# Mutating a minibinder against a DUF4085 family protein

The target was a DUF4085 family protein from *Zooshikella ganghwensis*.

Target sequence: MAALCLYGEKVKYFTSEWWASGCENESVIDKYREYYLSISSKLPDQLRSFEENHTLHDANVTSISTDLVKNEVAINFKGWDRELNYPVNYEIYFVGVKSFNQTSLQEDSEIGDLGYWEYEALDGDIEMRMLFASGAQFNVVFNDFRFSVSPRQLCMGG

Starting binder sequence: MQTFKLIGLEITSKQPVTSLNIEFEGKKATIILNYPNGKKAKIRYDAESGELEVELDDDLEVKIKVLRRR

Backbone model:
């Protein structure tokens, strides 16, 4: 099982193996929480605010926009409020982007729900690593963060 | 020359790209490459059917490889 993560300089805590095992190793969660707290003062205010008030758990990526001139990446999600009770749209903006990569997909182009994500403080930058239900992993290296949240309109007629 | 690896595709553009937009709908994806002169390259990929549709404005050169998933 651990060998399946050898290509993964990307995810370090919430791995595909960990997720596939039913998240049984809870010490992973504790280790990440401890690490997150140790770096929280280095994170942008908007990123901390997002993490304190919102969640991307079970969100679906609807679009990705990259501005290669301004080095910005925006990801739009169809997500849920923090209590997972009602639908919201999240617009996540990564600013000062140094890299944006997708590392793996399973058998098709469907990414699936975002399950887990983790941050790492680099010298002057931040890396966010995202693990999706398909096994897809996105990672972005950036130095600033903005977001917006809006209610999602239920569209029964299409 | 710029290369993008996304959604099981490797996309290489000879001309410089100013922005890249991807919209997802289930197993379908639409990718738009925008260029400084206002030209666009539009790539639609349906992983379920395997269909790949490409629309390029004049004089754009784009190479697309479908990558195998593990």
């Amino acid at each position: 099982m651990a060998a399946l993560c050898l290509y993964g300089e990307k995810v370090k805590y919430f791995t595909s193996e960990w997720w596939a095992s039913g998240c049984e190793n809870e010490s992973v969660i504790d280790k990440y929480r401890e690490y997150y707290l140790s770096i929280s003062s280095k994170l942008p205010d908007q990123l901390r605010s997002f993490e304190e008030n919102h969640t991307l758990h079970d969100a679906n990526v609807t679009s990705i926009s990259t501005d290669l001139v301004k080095n910005e990446v925006a990801i739009n999600f169809k997500g849920w409020d923090r209590e997972l009770n009602y639908p919201v749209n999240y617009e996540i903006y990564f600013v000062g982007v140094k890299s944006f990569n997708q590392t793996s997909l399973q058998e098709d182009s469907e990414i699936g729900d975002l399950g887990y994500w983790e941050y790492e403080a680099l010298d002057g930058d931040i890396e966010m690593r995202m693990l999706f239900a398909s096994g897809a992993q996105f990672n972005v290296v950036f130095n600033d963060f903005r977001f917006s949240v809006s209610p999602r309109q239920l569209c029964m007629g299409g | 020359m710029q290369t993008f690896k996304l959604i099981g595709l490797e996309i290489t553009s000879k001309q410089p790209v100013t922005s890249l937009n991807i919209e997802f709908e289930g197993k379908k994806a639409t990718i738009i490459l925008n260029y400084p002169n206002g030209k666009k390259a539009k790539i639609r990929y349906d992983a379920e059917s395997g269909e790949l549709e490409v629309e390029l404005d004049d004089d754009l050169e784009v190479k697309i490889k479908v990558l195998r998933r593990r």

All structures and binding changes described here were predicted by computation, not observed experimentally.

## T18I/E48K/R68K

Binder Thr18, in strand 3, paired its backbone with target Leu68 and packed against Val69, while loop residues Glu48 and Arg68 had no lasting target contacts. Predicted binding was weaker than for the starting design, which remained the parent. No reliable bound structure emerged to explain why.

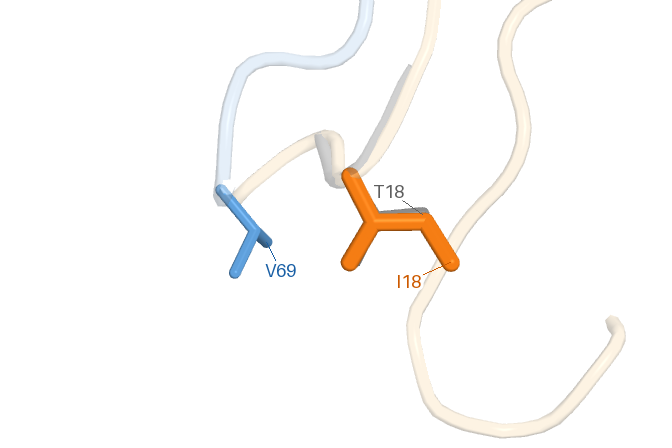
T18I beside target Val69, overlaid on the parent's pose, with the old side chain gray, the new one orange and target residues blue. Only one of the repeated predictions is pictured each time, with dashes for its possible hydrogen bonds; a bond that most other predictions lack is treated as absent in the text.

## V17I/I22M/R69Q

Binder Val17 lay against target Leu68, Ile22 paired with the Ile64 backbone, and Arg69 lay along Leu105–Glu107, hydrogen-bonding to the Leu105 backbone. The calculation disfavored this candidate and could not place it with confidence, leaving the cause open.

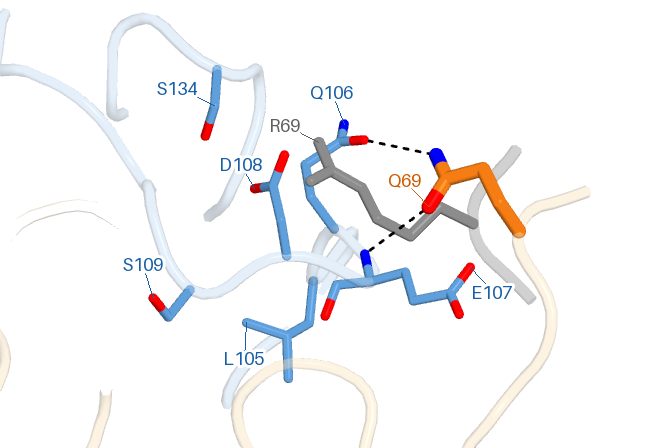
R69Q with target Leu105–Ser109 and Ser134.

## I22V/K27L/Y45I

Besides shortening Ile22, these mutations replaced binder Lys27, which formed a salt bridge with target Asp108, and Tyr45, which rested on Ser109. They were expected to reduce affinity. The binding mode was uncertain, so the lost charge pair could not be blamed.

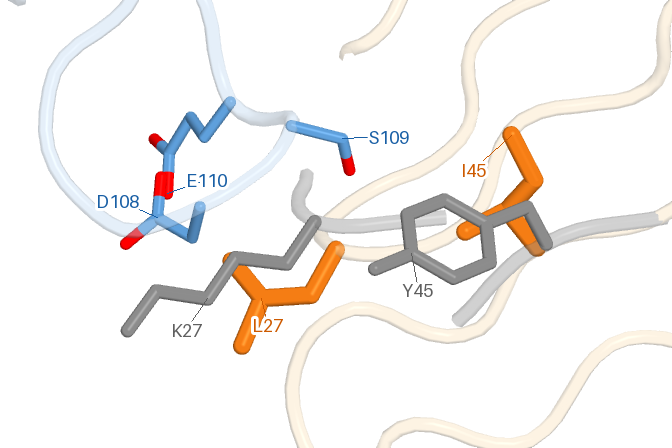
K27L/Y45I overlaid on the parent's pose, near target Asp108–Glu110.

## L6W/N21T/R69N

Binder Leu6 grazed target Phe100 and Gln102, Asn21 hydrogen-bonded to Ser65, and Arg69 lay along the Leu105–Glu107 loop. Predicted binding weakened, and no dependable complex was available to interpret.

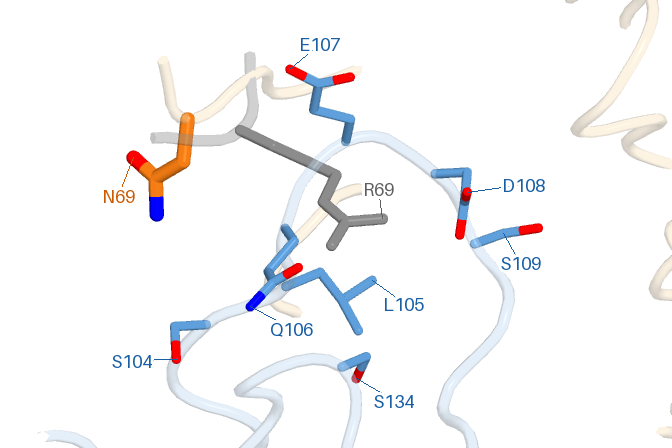
R69N overlaid on the parent's pose, near target Ser104–Ser109 and Ser134.

## T18I/N21E/K27A

This candidate altered binder Thr18 beside target Val69, Asn21 at Ser65, and Lys27 at Asp108. It was strongly favored by the calculation and became the parent.

Ile18 kept the backbone pairing and Val69 contact, Glu21 only brushed Ile64 and Ser65, and Ala27 packed against Ser109 and Glu110. Binder Phe24 gained packing on target Thr62. Isoleucine plausibly suited the nonpolar Val69 better than threonine, although T18I had also appeared in a disfavored candidate and could not be credited alone. Neither the Ser65 hydrogen bond nor the Lys27 salt bridge appeared essential.

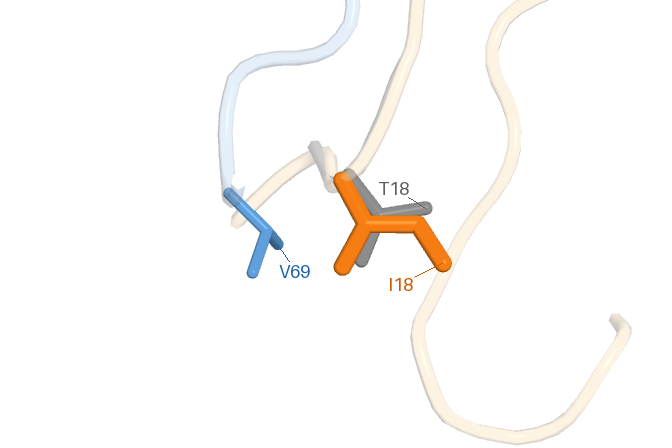
T18I beside target Val69.

## I22W/F24T/A47L

In the new parent, binder Ile22 packed on target Ile64, Phe24 covered Val61–Ile64 and Ile111, and Ala47 skimmed Ser109. Predicted binding was much weaker, with no trustworthy pose. Tryptophan may have crowded the strand pairing while threonine left a hydrophobic patch uncovered.

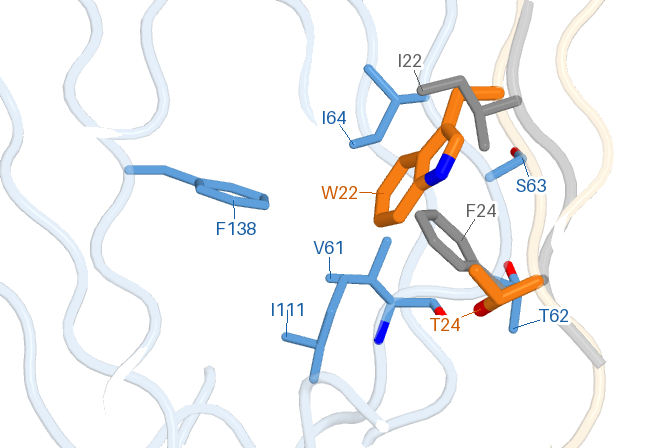
I22W/F24T overlaid on the parent's pose, with target Val61–Ile64, Ile111 and Phe138.

## V17K/I18L/L20H

Binder Val17 and Ile18 contacted target Leu68 and Val69, and Leu20 paired with the Thr66 backbone. The mutations were expected to reduce affinity sharply. The complex was not modelled reliably, but lysine and histidine may have been too polar for this end of the site.

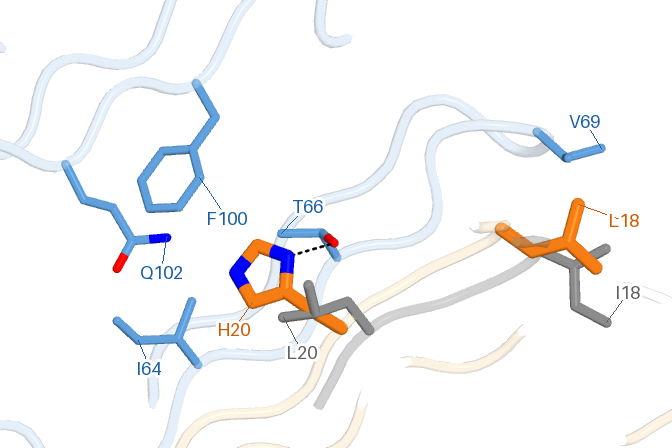
I18L/L20H with target Ile64, Thr66, Val69, Phe100 and Gln102.

## Q2W/I22L/L67D

Binder Gln2 lightly touched target Leu68, Ile22 sat on Ile64, and Leu67 packed against Leu105. The calculation strongly disfavored the candidate and settled on no clear pose. One possible cause was repulsion between the new aspartate and the target's acidic loop.

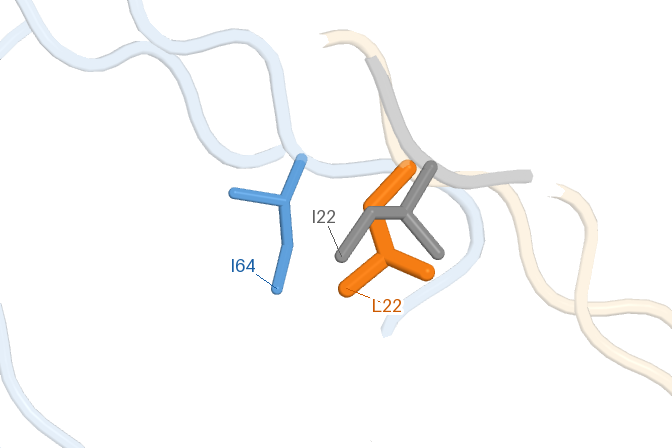
I22L overlaid on the parent's pose, beside target Ile64.

## L20I/F24Y/E48K

Binder Leu20 paired with target Thr66, Phe24 covered the patch around Val61 and Ile111, and Glu48 grazed Ser109. Predicted binding was stronger, and this candidate became the parent.

Ile20 added packing on Leu68, Tyr24 retained most of the ring's contacts, and Lys48 just reached Asp108. Binder Ile7 exchanged a backbone hydrogen bond to target Gln102 for packing on Thr103, Ser104 and Phe138. The β-branched Ile20 may have steadied the strand, and lysine may have complemented the acidic loop, but their contributions were not separated.

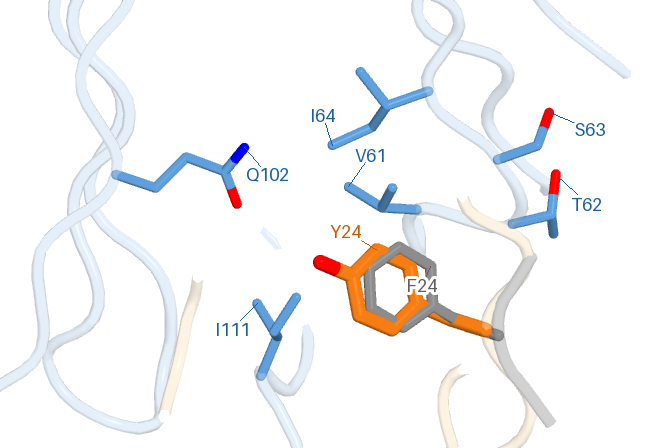
F24Y with target Val61–Ile64, Gln102 and Ile111.

## Q2V/E21T/L67K

Binder Gln2 and Glu21 made only glancing contacts, with target Leu68 and Ile64/Ser65 respectively, while Leu67 now packed on Glu107. A large loss of affinity was predicted. Without a credible bound structure, it remained unexplained.

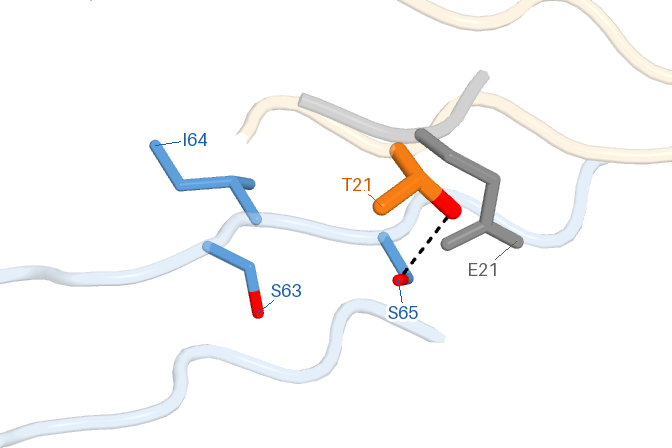
E21T beside target Ser63–Ser65.

## I22M/L67A/R69L

Binder Ile22 packed on target Ile64, Leu67 rested on Glu107, and Arg69 now formed a salt bridge with Asp108. This combination was heavily disfavored by the calculation. Met22 preserved the Ile64 contacts, but Ala67 and Leu69 lost steady contact, suggesting that releasing the acidic loop was costly.

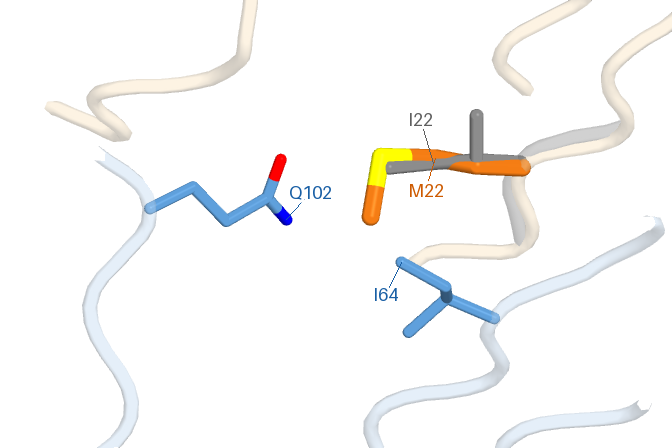
I22M with target Ile64 and Gln102.

## L6Y/E21K/Y24N

Binder Leu6 brushed target Gln102, Glu21 brushed Ile64 and Ser65, and Tyr24 packed on Val61, Thr62, Ile64 and Ile111. Predicted binding was far weaker. Tyr6 made only light contacts, and Lys21 packed on Ser65. Asn24 hydrogen-bonded to the Val61 backbone but lost the ring's packing, while binder Ile7 withdrew from target Gln102–Ser104. A hydrogen bond was probably a poor substitute for buried nonpolar surface.

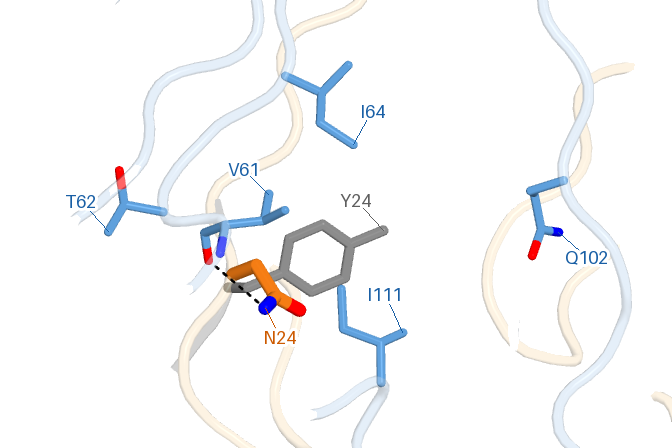
Y24N with target Val61, Thr62, Ile64, Gln102 and Ile111.

## V17M/E23Q/L67R

Binder Val17 packed on target Leu68, Glu23 skimmed Thr62 and Ser63, and Leu67 lay on Glu107. The mutations were expected to reduce affinity. Met17 and Gln23 kept similar contacts, but Arg67 merely grazed Glu107 despite its opposite charge. Binder Phe4 also left target Leu68, and Ile7 left Gln102 and Thr103, which suggested a looser overall fit.

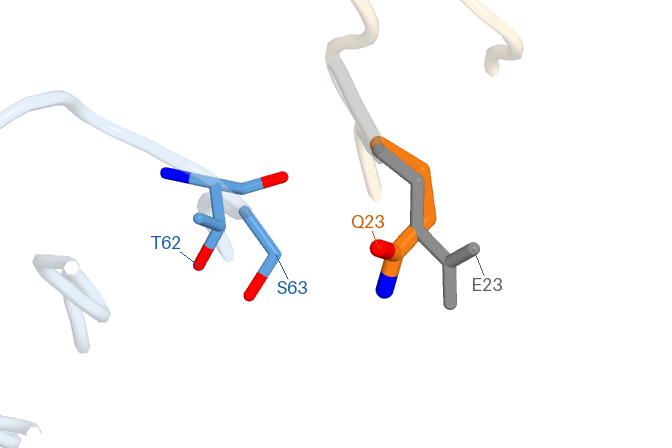
E23Q beside target Thr62 and Ser63.

## I7L/E21D/L67S

Binder Ile7 nestled against target Gln102–Ser104, Ile111 and Phe138, Glu21 lay near Ser65, and Leu67 contacted Glu107. The calculation disfavored this candidate. Leu7 retained only Ile111, Ser67 made no lasting contact, and a hydrogen bond from Asp21 to Ser65 did not compensate. Side-chain shape, as well as hydrophobicity, seemed to matter at position 7.

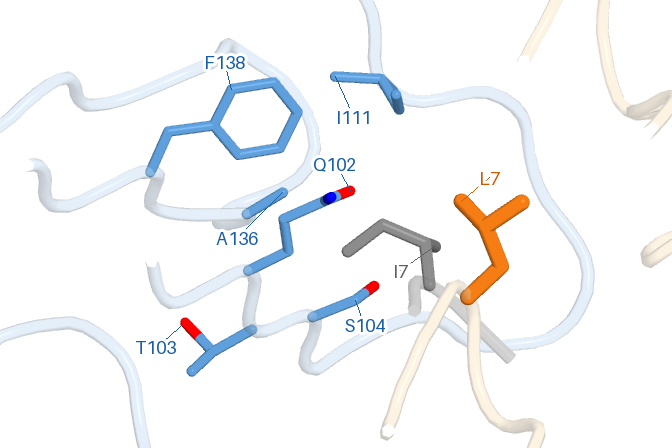
I7L with target Gln102–Ser104, Ile111, Ala136 and Phe138.

## G8N/I20T/R69Y

Binder Gly8 grazed target Glu107, Ile20 packed on Leu68, and Arg69 paired with Asp108. Predicted binding fell substantially. Asn8 touched the target loop only lightly, Thr20 traded Leu68 packing for a hydrogen bond to Thr66, and Tyr69 lay on Ser104. The lost packing and salt bridge, together with binder Ile7 leaving target Gln102–Ser104, likely outweighed these additions.

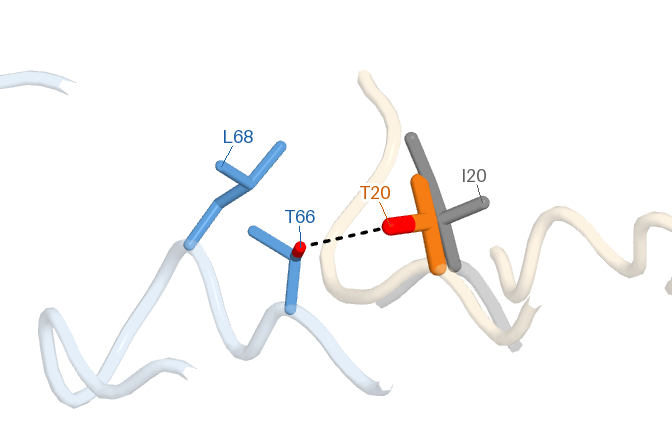
I20T with target Thr66 and Leu68.

## I22T/A47K/R69P

Binder Ile22 covered target Ile64, while Ala47 and Arg69 both contacted Asp108. Affinity was expected to drop markedly. Thr22 kept its backbone pairing but no longer packed on Ile64, Lys47 hydrogen-bonded to the Ser109 backbone, and Pro69 made no steady contact. Strand pairing apparently needed support from the surrounding side chains.

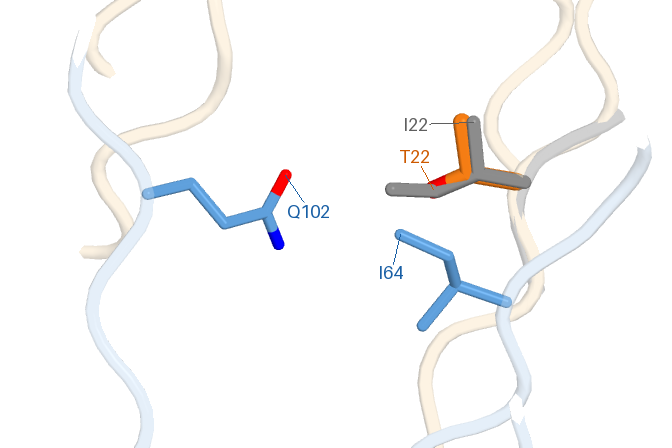
I22T with target Ile64 and Gln102.

## I7A/Y24F/R69P

These mutations affected binder Ile7 near target Phe138, Tyr24 over Val61 and Ile111, and Arg69 at Asp108. The candidate was strongly disfavored by the calculation. Phe24 reproduced the tyrosine's contacts, so the likelier causes were Ala7, which offered only a backbone hydrogen bond to Gln102, and Pro69, which abolished the salt bridge.

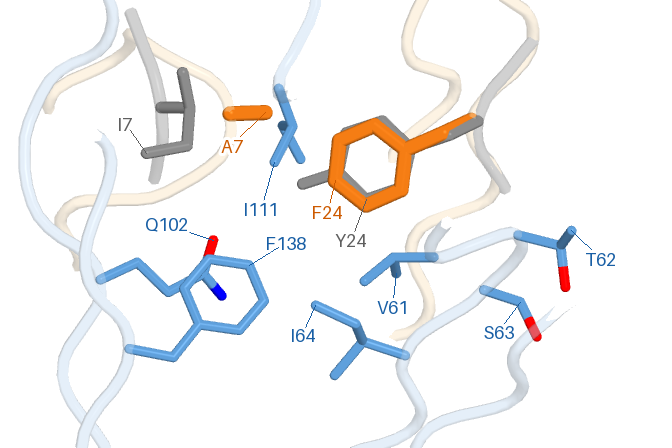
I7A/Y24F with target Val61–Ile64, Gln102, Ile111 and Phe138.

## I7T/S19G/R69N

Binder Ile7 packed between target Gln102 and Phe138, Ser19 skimmed Thr66–Leu68, and Arg69 engaged Asp108. Predicted binding was much weaker. Thr7 scarcely reached Gln102, Gly19 made light contacts, and Asn69 only brushed Gln106 and Glu107. The same packing and charge pair had been lost again, and glycine may also have loosened the strand.

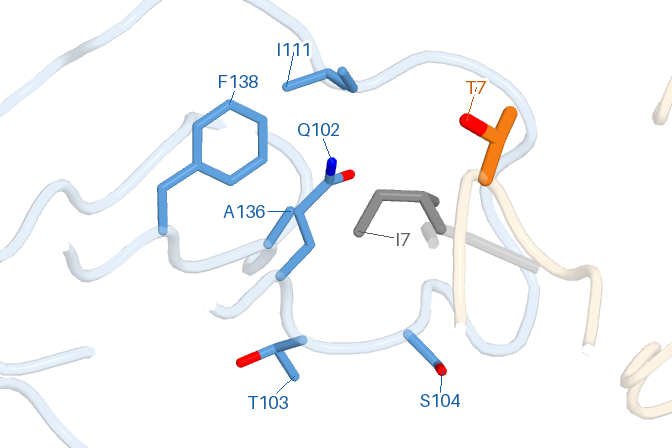
I7T with target Gln102–Ser104, Ile111, Ala136 and Phe138.

## The final design and the target's preferences

The best design was the L20I/F24Y/E48K candidate, which also carried T18I/N21E/K27A. Its complex was modelled with confidence, and its predicted binding was much stronger than that of the starting design.

Final binder sequence: MQTFKLIGLEITSKQPVISIEIEYEGAKATIILNYPNGKKAKIRYDAKSGELEVELDDDLEVKIKVLRRR

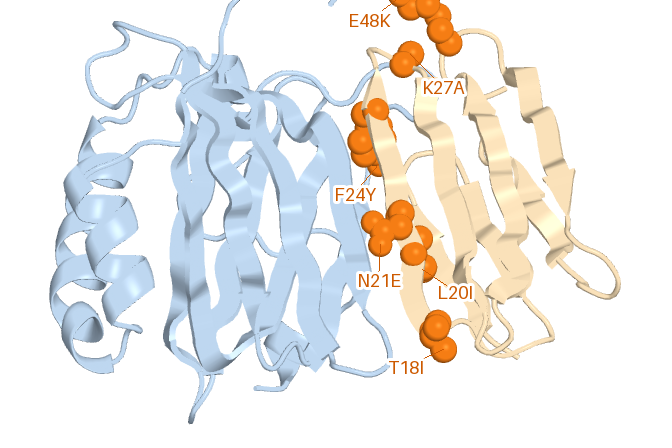
The final complex, with the target pale blue, the binder pale orange and side chains differing from the start as orange spheres.

Because mutations always came in groups, preferences at single positions remained inferences. The predictions favored a binder strand whose residues 18, 20, 22 and 24 paired with the backbones of target Leu68, Thr66, Ile64 and Thr62. Isoleucine suited the first three positions, packing on Val69, Leu68 and Ile64, and an aromatic ring suited position 24, over Val61, Ile64 and Ile111. Binder Phe4 and Val17 added nonpolar cover for target Leu68.

Beyond the strand, the calculation favored binder Ile7 against target Gln102–Ser104, Ile111 and Phe138. Along the target's acidic loop, it favored binder Leu67 on Glu107, Arg69 paired with Asp108, and small alanines at 27 and 47. The changes to avoid, by these predictions, were shrinking or reshaping Ile7 and Ile22, removing the ring at 24, giving up the contacts of Leu67 and Arg69, and exchanging hydrophobic packing for isolated hydrogen bonds.